The starting design is a 63-residue minibinder that lays two helices and their connecting loop against the strands and neighboring loops of a DUF2283 domain-containing protein from unclassified Candidatus Bathyarchaeota. All structures and binding outcomes described here are computed predictions, not measurements.

Target sequence, possibly one domain of the protein: MAKAKVRMAINPFVAVERALAKAEGKIVAKRISFIDYDEEADVLYVKFKHSKVVDHESLDENGMILASLNEDGEVIGLIIMEASSLVK

Starting binder sequence: DKKEIIKKIIKLIKRYKKKIKYAEKRAKNKKRSSFSYFDDYELPKELAKVMFKMIIKILEELN

Structure prediction before any mutation:
């Protein structure tokens, strides 16, 4: 079950905004269709499109912001690690 | 230099090992759902793949 259904420990839209800023334009801002924050792991899961994820790529030097890719190479989601550090 | 590259790889492995461990705990504590946007059972494998891609990139700096 998605922990985001009850309450958010962080502001997930701020975390996404700051993650995209750290990616320096590698990803154009997109409409979010799904967002889920795993508080125990401090990982924020974001989907832009309901498409099958077949690969991941790091958008930053440290591998903390991952793009989720479909078969066409389109970025359809993000996995943002240590998400609380982006909003503090 | 060769020592700095080794330090980068060790730091990356330590960081990702923690994230993989948490992802495994999450997968262990959840039942698979056909309505999930993410397959929690696949996340540890996906994180390991990303870690190896990044290690390869770091090693290519030696060439």
């Amino acid at each position: 079950m998605a922990k985001a259904k009850v309450r958010m420990a962080i502001n997930p839209f701020v975390a996404v905004e700051r993650a995209l800023a750290k990616a320096e334009g590698k990803i154009v801002a997109k409409r979010i269709s799904f967002i889920d924050y795993d508080e125990e792991a401090d990982v924020l899961y974001v989907k832009f499109k309901h498409s099958k994820v077949v690969d991941h790529e790091s958008l930053d030097e440290n591998g903390m912001i991952l793009a989720s890719l479909n078969e066409d190479g389109e970025v359809i989601g993000l996995i943002i690690m240590e998400a609380s550090s982006l909003v503090k | 230099d060769k020592k700095e590259i080794i330090k980068k790889i060790i730091k990356l492995i330590k960081r990702y090992k923690k994230k993989i461990k948490y992802a495994e705990k999450r997968a262990k504590n959840k039942k698979r759902s056909s309505f999930s946007y993410f397959d929690d059972y696949e996340l540890p494998k996906e994180l390991a793949k990303v870690m190896f891609k990044m290690i390869i990139k770091i090693l290519e700096e030696l060439n």

On the binder's first helix, R15 and Y16 meet the target's N62–M64 loop, while R26 pairs with target D36 and D38. The second helix runs across target Y45, M81, H56 and L66. Each variant is built on, and compared with, the best design so far, called the reference.

The first variant is R15W/F38M/V50A. Binder R15 contacts target N62 and M64, F38 rests on target Y45 and I79, and V50 sits against target H56 and L66. The variant is predicted to bind far more weakly. It cannot be placed reliably on the target, and no single swap can be blamed.

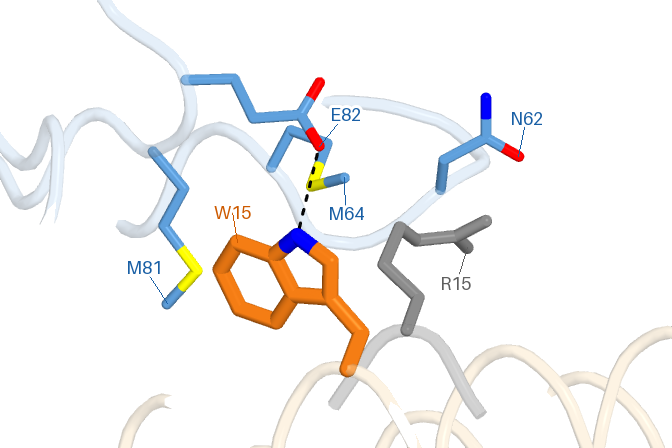
R15W near target N62, M64, M81 and E82, with the old side chain gray, the new one orange and target residues blue. Throughout, dashed lines are the polar contacts of just the one model drawn; a bond that most other predictions lack is treated as absent in the text.

E46I replaces a second-helix glutamate that lies against target H56 and hydrogen-bonds to it. This variant is predicted to bind far more tightly and becomes the reference. I46 keeps the H56 contact and reaches target I79, suggesting that this strand surface suits a branched hydrocarbon better than a carboxylate. The binder also shifts: Y22 and R26 engage target E40, while R26 gives up target D36 and Y45.

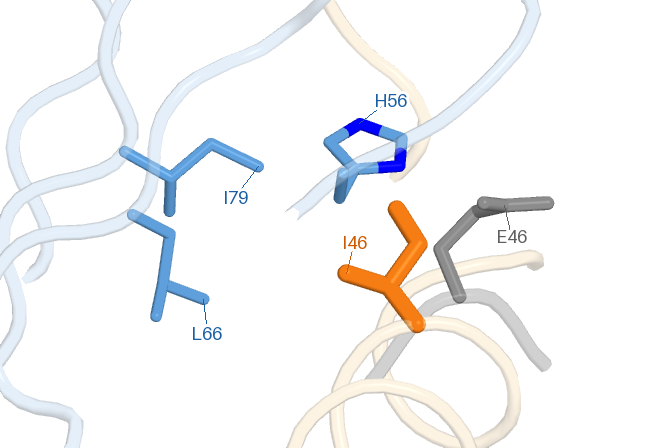
E46I beside target H56, L66 and I79.

V50H/K53Y alters the second helix, where V50 covers target H56 and L66, and K53 forms a salt bridge with target D55 and a hydrogen bond to the H56 backbone. The pair is expected to hurt greatly. No dependable pose emerges, but histidine may be too large and polar for the valine's site, and tyrosine cannot replace the lysine's charge.

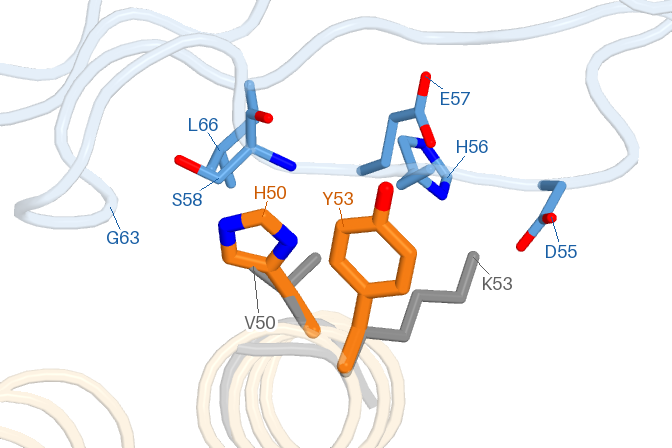
V50H/K53Y laid onto the reference pose, near target D55, H56 and L66.

In F35S/L43K/M54E, loop residue F35 has no steady partner, L43 grazes target Y45 and I79, and M54 lies on target S58, N62 and G63. Binding is predicted to be much worse. In a shifted pose, K43 pairs with target D36 and E54 hydrogen-bonds to target S58, but binder positions 15, 16 and 54 lose packing against N62 or G63. Loosening around that target loop is a plausible cause.

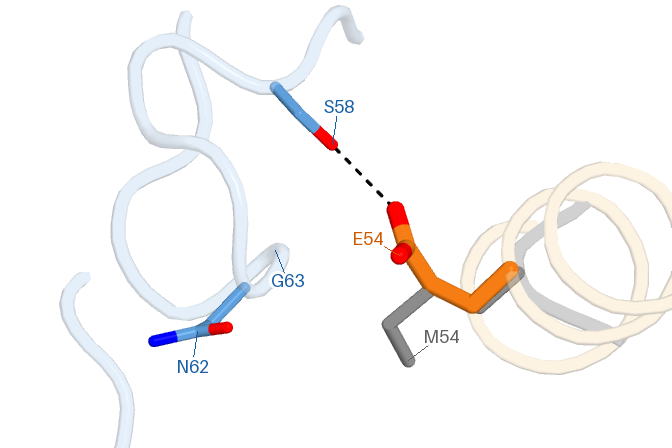
M54E near target S58, N62 and G63, with the old binder laid onto the new pose.

Y16H/F38Y/D39Y spans the first helix and the loop. Y16 hydrogen-bonds to the backbone of target G63, F38 touches target Y45, K47, V53 and I79, and D39 has no lasting contact. The variant is predicted to bind more weakly. H16 stays against G63 without the hydrogen bond, and Y38 disengages as Y39 takes over Y45 and I79. Either the missing bond or the rearranged loop could be responsible.

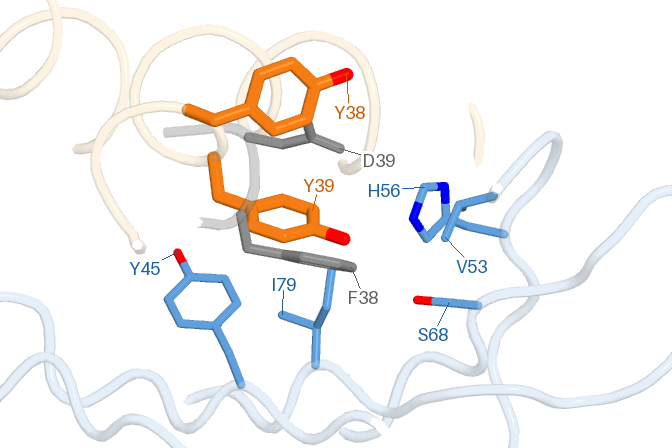
F38Y/D39Y near target Y45, V53 and I79, with the old binder laid onto the new pose.

R15L/Y16E/K53R exchanges residues that hydrogen-bond to the target backbone at N62, G63 and H56, respectively. Together the swaps are expected to hurt. The pose shifts, with R53 preserving the lysine's interactions, L15 touching N62 without bonding, and E16 losing steady contact. As in the previous variant, removing the tyrosine may be costly, since shorter side chains cannot easily match its reach.

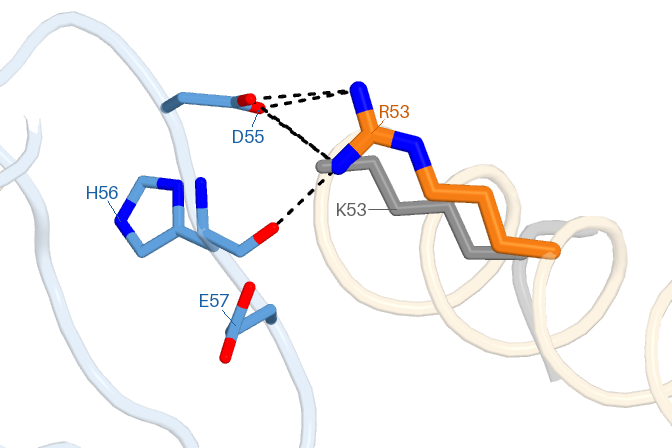
K53R beside target D55, H56 and E57.

S36A/M54E changes a loop serine that brushes target F34, along with the methionine on target S58, N62 and G63. It is predicted to bind worse. E54 retains only S58, and binder Y16 loses its bond to G63. Both variants containing M54E fare poorly, which suggests that this site prefers a flexible nonpolar chain to an acid near target D60 and E61, though neither isolates the swap.

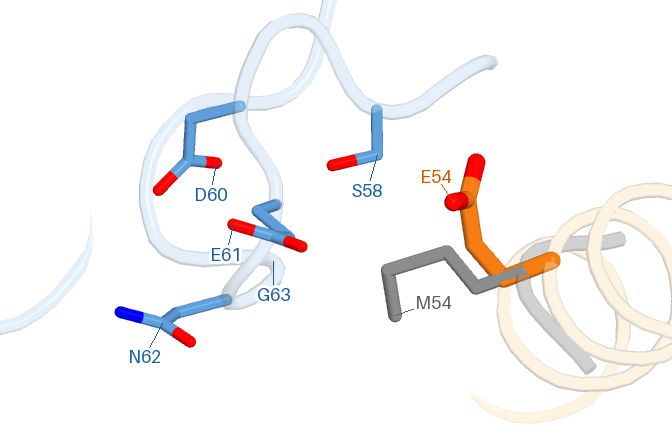
M54E with target S58 and the D60–G63 stretch.

K30R/D39N/V50L involves two loop residues without steady partners and the valine on target H56 and L66. Much weaker binding is predicted, and the binder's placement becomes uncertain. The same happens in the variants carrying alanine or histidine at position 50, hinting at a close fit for valine, although each includes other swaps.

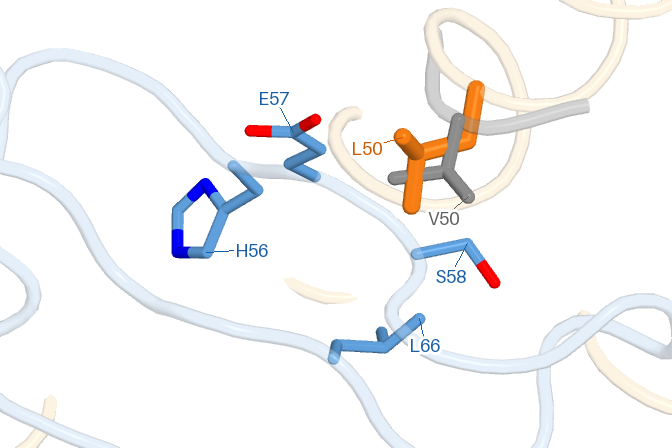
V50L among target H56, E57, S58 and L66.

K30H alone replaces a loop lysine that does not engage the target. Predicted binding is about the same, and the swap is not kept. The histidine finds no partner either, which probably explains the indifference.

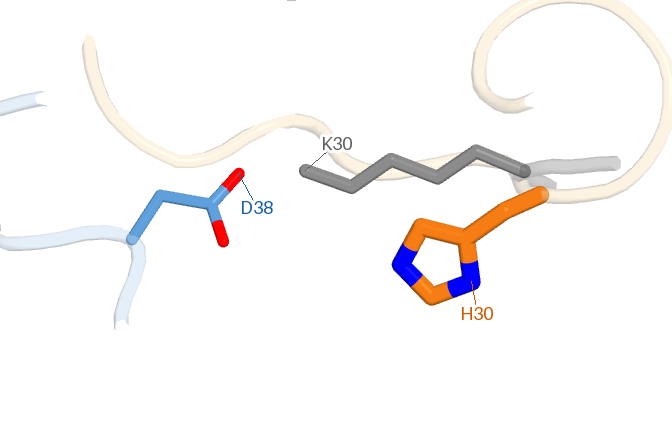
K30H with target D38.

F35S alone removes an aromatic loop side chain that lacks a steady target contact. It is expected to make little difference, and the reference still carries only E46I. S35 is also unengaged. The large loss with F35S/L43K/M54E therefore probably arises from the other swaps.

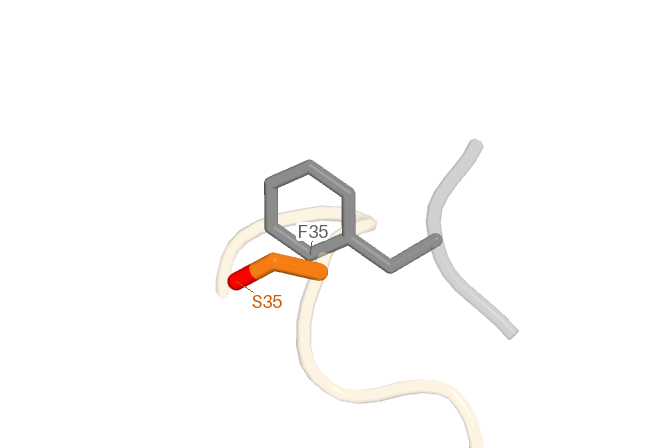
F35S, with no target residue close enough to be drawn.

In R15I/K30G/S36A, R15 touches target N62 and bonds to its backbone, K30 is free, and S36 skims target F34. The variant is predicted to bind better, and all three swaps enter the reference. I15 only grazes target M64, G30 and A36 have no steady partners, and binder F38 loses target K47. These contacts do not explain the gain, but the arginine's hydrogen bond appears dispensable.

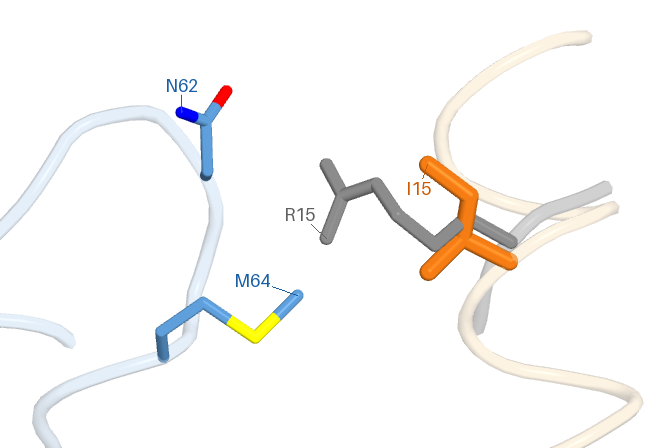
R15I beside target N62 and M64.

A23Y enlarges a first-helix alanine that has no regular contact with the target. The swap is expected to hurt and is not retained. Y23 lies against target V43 and M81, and binder Y41 picks up target Y45. The added contacts offer no clear reason for the loss, though the ring may fit awkwardly in this pose.

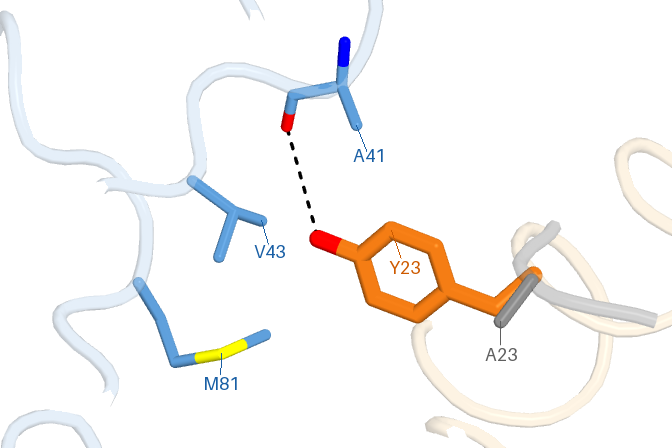
A23Y near target A41, V43 and M81.

A23Y/L43K/P44A combines that swap with two early in the second helix, where L43 lightly touches target Y45 and I79 and P44 has no steady partner. This variant is predicted to bind more tightly and becomes the reference. The pose shifts, and Y23 now hydrogen-bonds to target D38 and Y45. K43 rests on Y45, I15 on target M64 and E82, and Y16 on target M81. Since A23Y alone is unfavorable, one or both companion swaps may allow a pose that satisfies the tyrosine's hydroxyl.

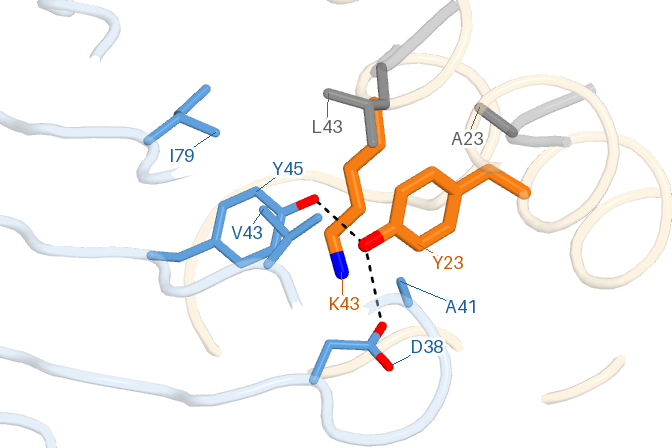
A23Y/L43K with target D38, A41, V43, Y45 and I79.

Y22L/F35S replaces the unengaged F35 and a first-helix tyrosine that lies on target E40 and A41 and hydrogen-bonds to E40. The pair is expected to help, and both swaps are carried forward. L22 keeps the packing, while S35 brushes target D36. Binder R26 and K43 gain salt bridges to target E40 and D38, respectively, perhaps outweighing the loss of Y23's bond to D38 and the approach of binder D40 to that same acid. F35S is neutral on an earlier reference, so Y22L may matter more, but it is not tested alone.

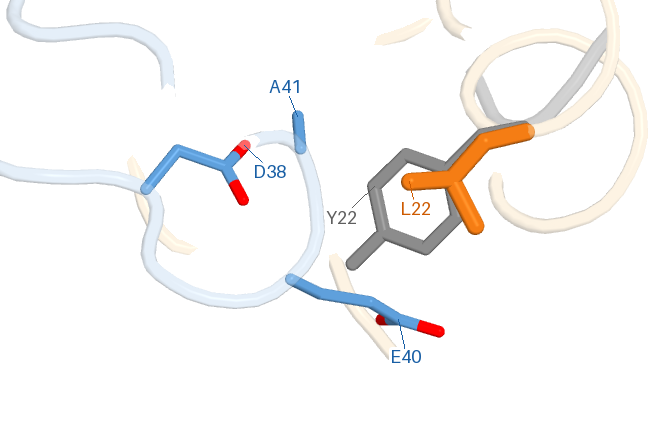
Y22L beside target D38, E40 and A41.

Y37L changes a loop tyrosine resting on target K47 and V53. Predicted binding is essentially unchanged, so the reference stands. L37 contacts target F34, Y45 and K47, apparently trading one patch of packing for a comparable one.

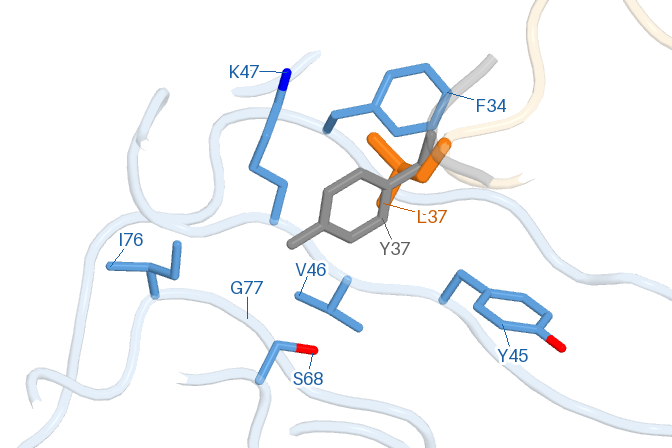
Y37L near target F34, Y45 and K47.

S34Y/Y37G removes the same tyrosine and enlarges a loop serine that just reaches target D36. The variant is predicted to bind about as well as the reference and is not adopted. Neither new residue holds a steady contact, although binder S35 settles against target Y45. The side chain at position 37 thus seems to contribute little that the loop cannot make up.

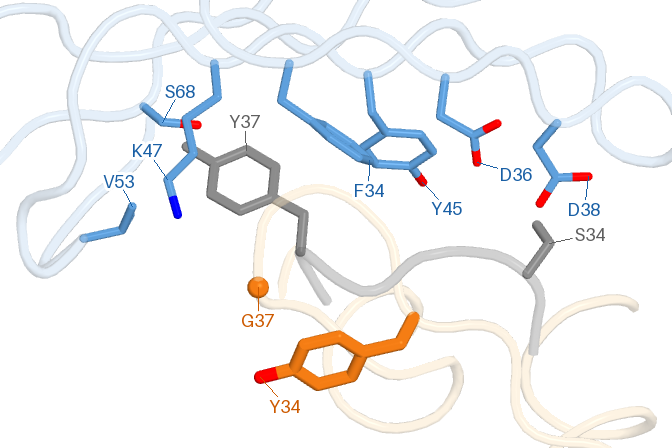
S34Y/Y37G with target D36, Y45, K47 and V53.

The best design overall is R15I/Y22L/A23Y/K30G/F35S/S36A/L43K/P44A/E46I. It is predicted to bind far more tightly than the starting design, with a confidently modelled interface.

Final binder sequence: DKKEIIKKIIKLIKIYKKKIKLYEKRAKNGKRSSSAYFDDYEKAKILAKVMFKMIIKILEELN

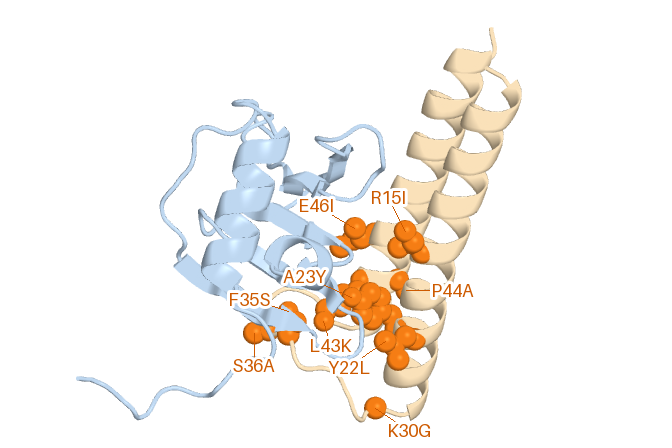
The final complex, with the target pale blue, the binder pale orange and side chains that differ from the start as orange spheres.

Against this target, the predictions favor a nonpolar center on the binder's second helix: I46 on target H56, L47 on target M81, and a compact V50 on target H56 and L66. Isoleucine in place of glutamate at 46 is the clearest single gain. The target's loop around G63 appears to prefer binder Y16, which bonds to its backbone, and an uncharged M54. Basic binder residues meet the surrounding target acids, pairing K8 with E61, K19 with E82, R26 with D38 and E40, K43 with D38, and K53 with D55. Aliphatic side chains suit binder positions 15 and 22, and F38 covers target Y45, V53 and H56, while loop positions 30, 35 and 37 tolerate the changes tried.

The predictions disfavor variants that replace binder Y16 or V50 or put glutamate at 54, although that evidence comes from combined swaps. Tyrosine at 23 is favored alongside L43K/P44A, where it reaches target Y45, and is disfavored on its own.